User: The target is methyl-accepting chemotaxis protein III from Ralstonia.

Target sequence: MHEVRTSTGRVSEIVTEIAAASDEQTRGIEQVNVAVAEMGEVTQRNAVLVEEAAAAANSLEEQADLLRNKVSIFKLQ

Starting minibinder: SSSSSESEKAKKKKILIARLSRLVSEMIKLIEALLKAKSSKEQLKLAEEYKKANKEFQELLEELKKISS

In silico complex, binder last:
């Protein structure tokens, strides 16, 4: 999940760069820049969603590990 | 057993999250390539690849939501 967090930072930088380019554009040659800016915003939101899902999943896994360790200590082996 | 069912959901959730993460990385690469593209044909191809990746992302995200409810 470190990979997702790094990608979120990189997407944020790309979105900023695209937005700056979109502010400069003239009509015909900048239609692509507008579309790319929109793609960047969607991708940034997707990156945040994945990061939140990963954090939740990791927290549940840690809690399960803690419970398993407590049960293992209680059991005679 | 409910314990076994929870383990299966956790494994599937981790798999979906990994696939979603890879799709985000792919979409970023496609955006970077779009910024560097010099021809309309290349731009169209990359935009179609982005759209396909985003569609797959949305489908997997919905699947993740169903198992996380």
């Amino acid at each position: 999940m470190h990979e997702v967090r790094t990608s979120t930072g990189r997407v944020s930088e790309i979105v900023t760069e695209i937005a700056a380019a979109s502010d400069e554009q003239t009509r015909g040659i900048e239609q692509v820049n507008v579309a790319v800016a929109e793609m960047g915003e969607v991708t940034q939101r997707n990156a945040v969603l994945v990061e939140e899902a990963a954090a939740a999943a990791n927290s549940l896994e840690e809690q399960a590990d803690l419970l398993r360790n407590k049960v293992s200590i209680f059991k005679l082996q | 057993s409910s314990s076994s069912s929870e383990s299966e959901k956790a494994k599937k959730k981790k798999i979906l999250i990994a696939r979603l993460s890879r799709l985000v990385s792919e979409m970023i690469k496609l955006i970077e390539a779009l910024l560097k593209a010099k021809s309309s044909k290349e731009q169209l191809k990359l935009a179609e690849e982005y759209k396909k990746a985003n569609k797959e992302f949305q489908e997997l995200l919905e699947e993740l939501k169903k198992i996380s409810s």

All structures and outcomes here come from comparing computed predictions, and none is measured. In the first trial, what does K13M do to the binder?

Model: Predicted affinity decreases. The binder's K13, on helix 1, only grazes the target's L60, and with methionine there the binder cannot be placed reliably on the target. So light a contact does not explain the loss. The starting design remains the running best.

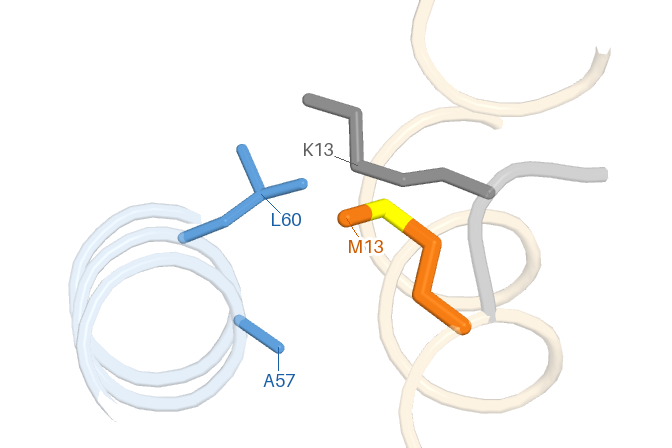
K13M near the target's A57 and L60, with the old side chain gray, the new one orange and target residues blue. Only one of the repeated predictions is pictured each time, with dashes for its possible hydrogen bonds; some don't hold up in repeat predictions, and the text doesn't count them.

User: What about Q43L together with A47S?

Model: The pair is predicted to weaken binding and is dropped. On the binder's helix 2, Q43 rests against the target's V32, and A47 brushes the target's M39. The variant has no dependable modelled position, and neither change can be blamed separately.

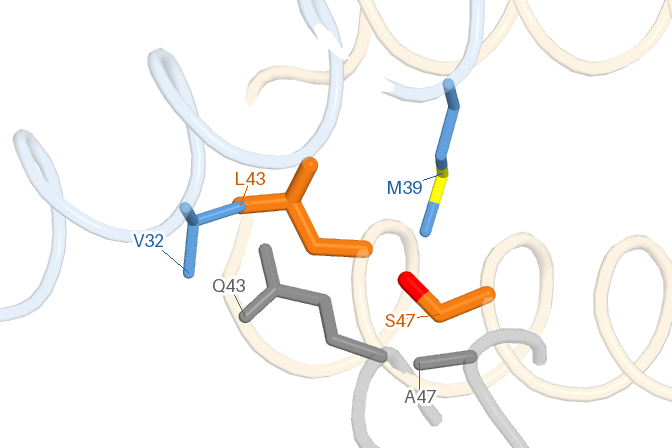
Q43L and A47S beside the target's V32 and M39.

User: How does K14V fare?

Model: It gives a predicted loss, so lysine stays. The binder's K14 lies against the target's E61 and forms a salt bridge with it. Valine is short and uncharged, so losing that pairing is a likely cause, although the variant's own placement is uncertain.

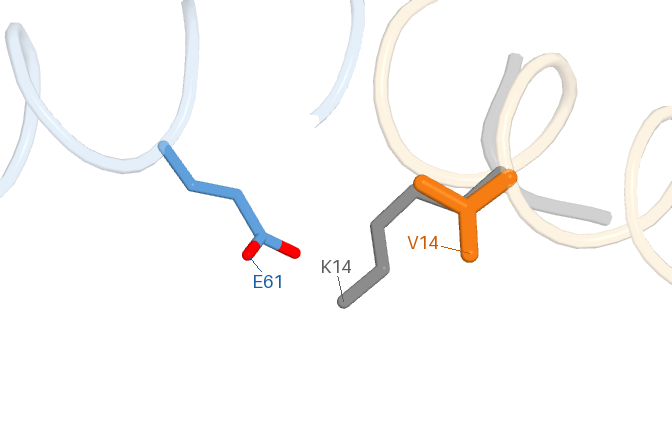
K14V beside the target's E61.

User: What happens with I17V and L20M?

Model: Predicted affinity increases, and both changes enter the running best. The binder's I17 touches the target's M1, A53 and A54, while the smaller V17 keeps just the two alanines. Binder position 20 skims the target's V50 as either leucine or methionine, and the binder's I31 loses contact with the target's T43. These contacts do not account for the gain or show which change supplies it.

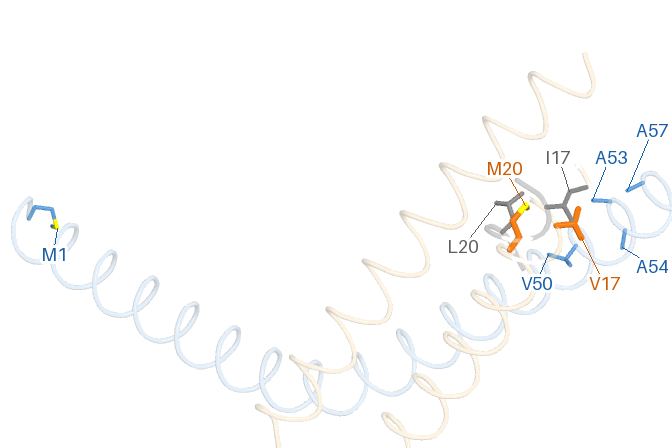
I17V and L20M with the target's M1, V50, A53, A54 and A57.

User: And F57Y?

Model: The modelled interaction gets much weaker, so phenylalanine stays. The binder's F57, on helix 2, sits against the target's N46 and V50. Tyrosine adds a hydroxyl that may be awkward to accommodate there, but the variant yields no trustworthy arrangement in which to check that.

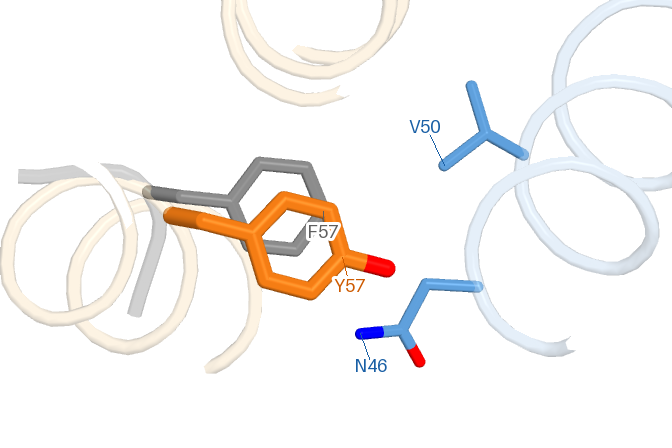
F57Y beside the target's N46 and V50.

User: What does Y50W do?

Model: It is predicted to strengthen binding and joins the running best. The binder's Y50 leans on the target's M39 and hydrogen bonds to that residue's backbone and to the target's T43. W50 gives up the backbone bond, keeps the other contacts and reaches the target's V42. Elsewhere, the binder's M27 meets the target's T43, while the binder's L34 leaves the target's V36. The larger ring probably helps by covering more nonpolar surface.

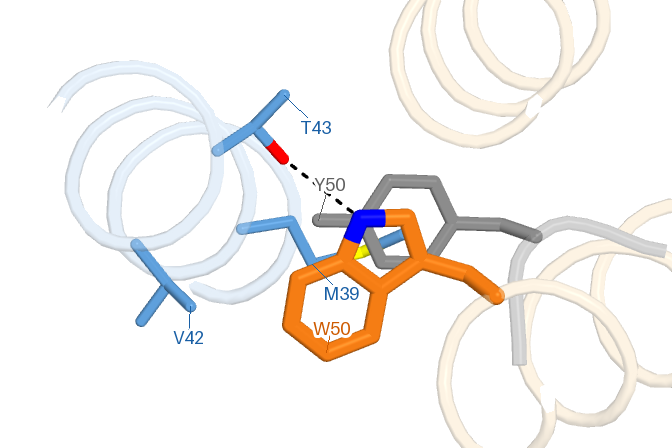
Y50W with the target's M39, V42 and T43.

User: With W50 in place, how does F57Y do?

Model: It is predicted to be damaging and is not kept. The binder's F57 now contacts the target's N46, L49 and V50. Y57 adds a hydrogen bond to the backbone of N46 but loses L49. Other contacts appear, including a salt bridge from the binder's E32 to the target's R10, without making up the difference. Both trials suggest that this patch prefers a ring without the hydroxyl.

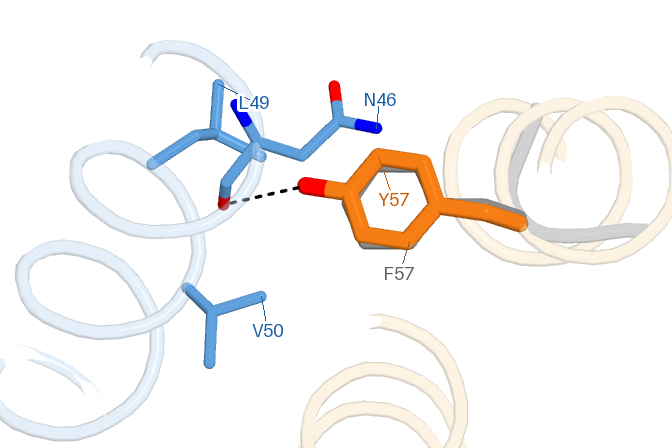
F57Y with the target's N46, L49 and V50, the old binder overlaid on the new pose.

User: What about K11A?

Model: Predicted affinity is about the same, and the running best keeps K11. Neither lysine nor alanine at this helix 1 position makes lasting contact with the target, which probably explains the indifference.

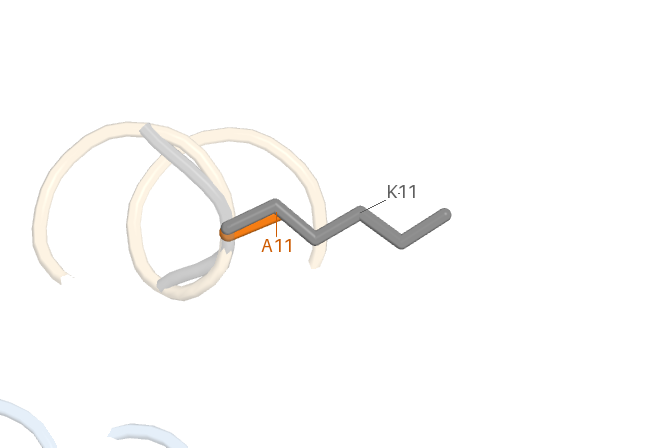
K11A, with the old binder overlaid on the new pose and no target residue near enough to draw.

User: What comes of S7F with I31S?

Model: A large predicted loss follows, and both are discarded. The binder's S7 lightly touches the target's A64 and R68, while its I31 rests on the target's M39. The variant cannot be positioned with confidence. Phenylalanine might crowd the first site, or serine might remove useful nonpolar contact at the second, but the trial cannot separate them.

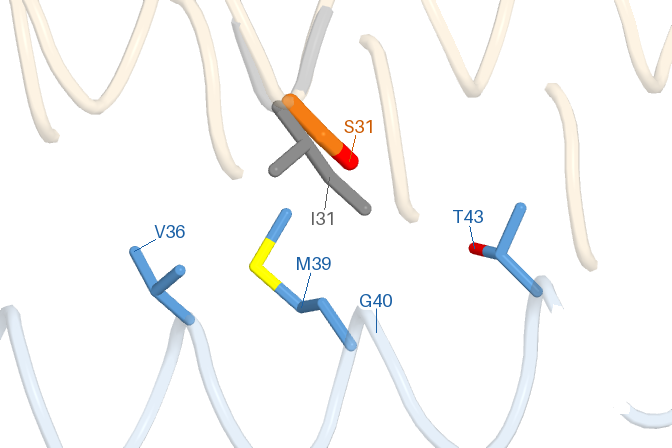
I31S with the target's V36, M39, G40 and T43, the variant overlaid on the earlier design's pose.

User: And M27R with Q43E?

Model: Predicted affinity decreases sharply, so the running best stands. The binder's M27 sits against the target's T43, whereas R27 only skims V42, T43 and N46 on the target. The binder's N54 also loses its hydrogen bond to N46. The binder's E43 fits closer to the target's V32 than Q43 does, and some nonpolar contacts form elsewhere. A charge at position 27 may disturb this uncharged patch, though Q43E could share the blame.

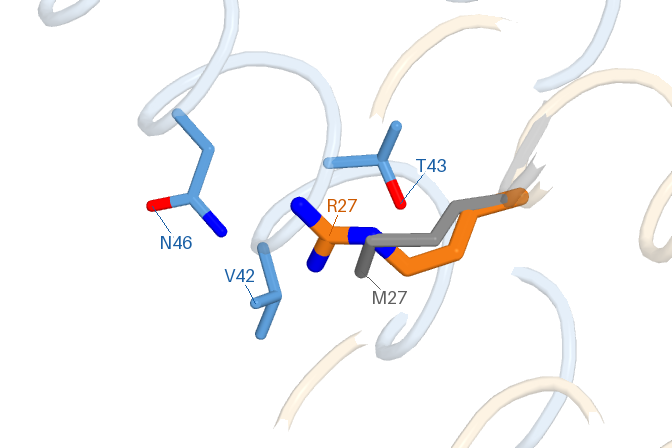
M27R with the target's V42, T43 and N46, the old binder overlaid on the new pose.

User: How about L64F?

Model: This change is predicted to be advantageous and is carried forward. Near the end of the binder's helix 2, L64 hardly reaches the target's A53, while F64 settles against it. The binder's K13, M20 and L34 also gain contact with the target's A57, V50 and V36, respectively. Alanine's small side chain plausibly leaves room that the ring fills better than leucine.

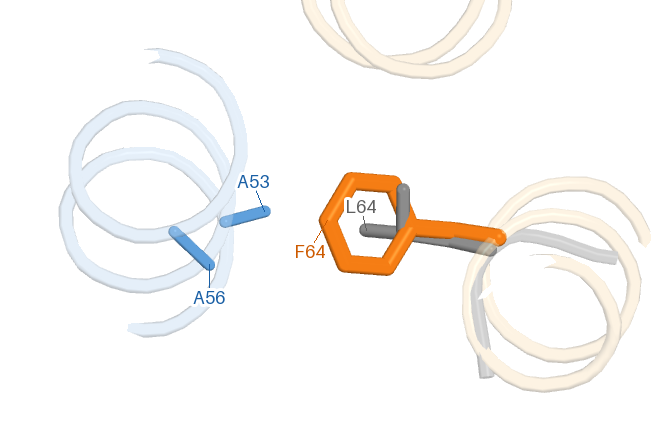
L64F with the target's A53 and A56, the old binder overlaid on the new pose.

User: What do E6V and I31E do together?

Model: The modelled interaction gets stronger, and the running best takes both. The binder's V6 touches the target's L60 and A64 as E6 does, but without bringing a charge to that nonpolar surface. The binder's E31 keeps isoleucine's contact with the target's M39 and adds a hydrogen bond to the target's T43, which the binder's W50 gives up. The binder's W50 and K51 also reach the target's V11, and its S40 meets the target's S22. Either change, or both, could supply the gain.

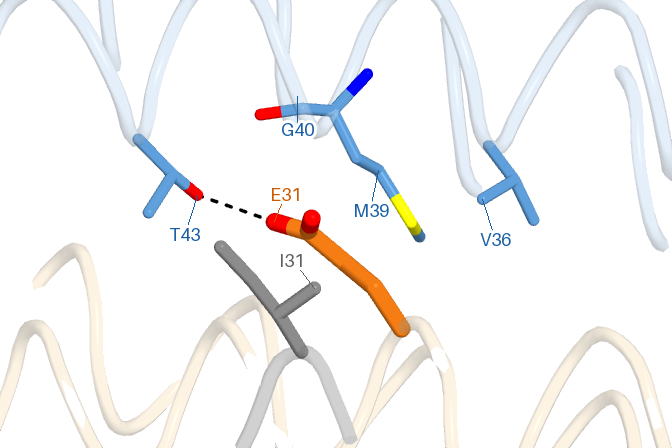
I31E with the target's V36, M39, G40 and T43.

User: What about K13M with E26L?

Model: The pair is predicted to be tolerated, with no clear gain, and is not adopted. The binder's M13 keeps lysine's contacts with the target's A57 and L60 and adds its A56. Binder position 26 has no stable target contact either way. Since K13M alone is a predicted loss in the starting design, its effect seems to depend on the surrounding sequence.

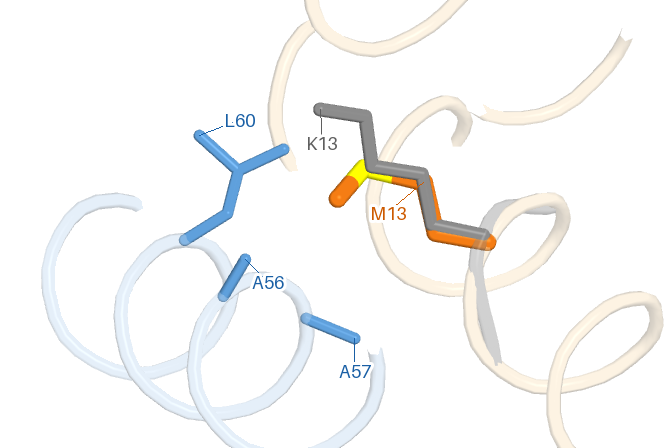
K13M with the target's A56, A57 and L60.

User: How does L34I fare?

Model: Predicted binding hardly moves, so L34 stays. The binder's I34 still touches the target's V36 and M39 but no longer its I18. The recently gained contacts with the target's S22 and V11 also disappear, which suggests they contribute little. Either nonpolar side chain appears to serve here.

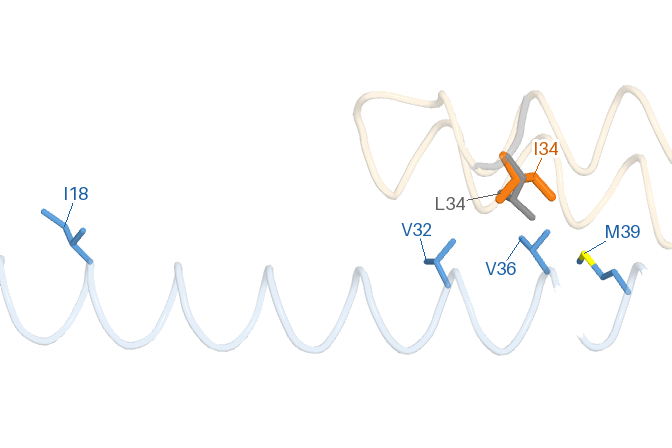
L34I with the target's I18, V32, V36 and M39.

User: And R19L?

Model: The modelled interaction is essentially unchanged, and the running best keeps R19. Neither side chain at this binder position engages the target consistently. The same contacts with the target's S22 and V11 drop away, again at no evident cost.

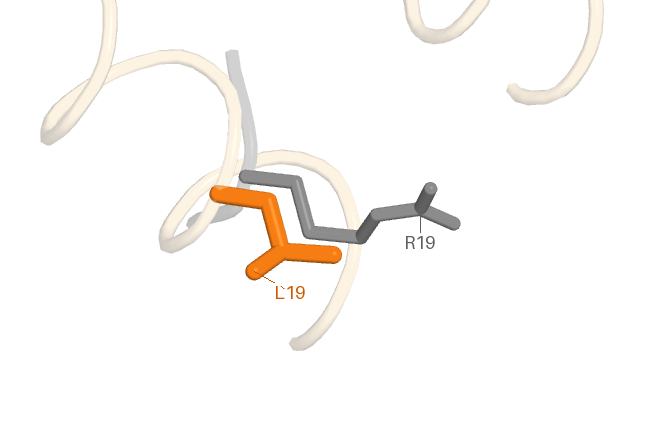
R19L, with no target residue close enough to draw.

User: What happens with K13M and M27Q?

Model: Predicted affinity stays about level, and neither is carried forward. The binder's M13 again spans the target's A56, A57 and L60. Its Q27 keeps methionine's contact with the target's T43 and adds a hydrogen bond to the target's N46, while those S22 and V11 contacts lapse. Neutral glutamine may fit here better than arginine, but each comes with a different partner change.

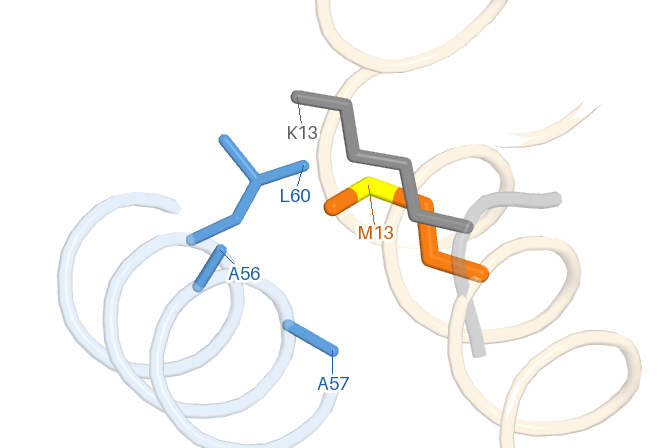
K13M beside the target's A56, A57 and L60.

User: Which design is best overall, and what does this target want from a binder?

Model: The best design carries E6V, I17V, L20M, I31E, Y50W and L64F. It shows a large predicted gain over the start, and its interface is modelled with confidence.

Final sequence: SSSSSVSEKAKKKKILVARMSRLVSEMIKLEEALLKAKSSKEQLKLAEEWKKANKEFQELLEEFKKISS

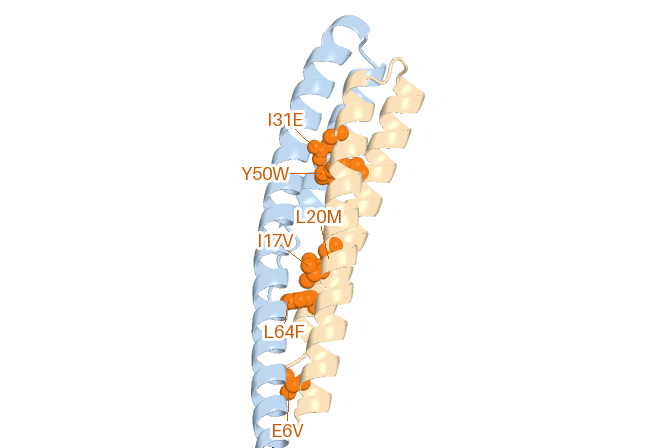
The whole final complex, with the target pale blue, the binder pale orange and side chains that differ from the start as orange spheres.

The predictions favor large aromatic side chains along the binder's helix 2. W50 covers the target's M39 and V42, F57 lies on the target's N46, L49 and V50, and F64 covers the target's A53. Each preference is supported by a single change. Nearby, the binder's N54 and Q58 hydrogen bond to the target's N46.

On helix 1, they favor a positive charge at K14, opposite the target's E61, among mostly nonpolar contacts. The binder's V6 meets the target's L60 and A64, its V17 the target's A53 and A54, and its M20 the target's V50. Leucine or isoleucine at binder position 34 suits the target's V36 and M39. Beside the target's T43, the predictions favor the binder's E31 as a hydrogen bond partner and accept methionine or glutamine at 27. The evidence for positions 6, 17, 20, 27 and 31 comes only from paired changes.

The predictions argue against K14V and F57Y, and against the pairs Q43L with A47S, S7F with I31S, and M27R with Q43E. Changes away from the interface, as at binder positions 11 and 19, offer little, and an extra hydrogen bond does not by itself ensure a predicted gain.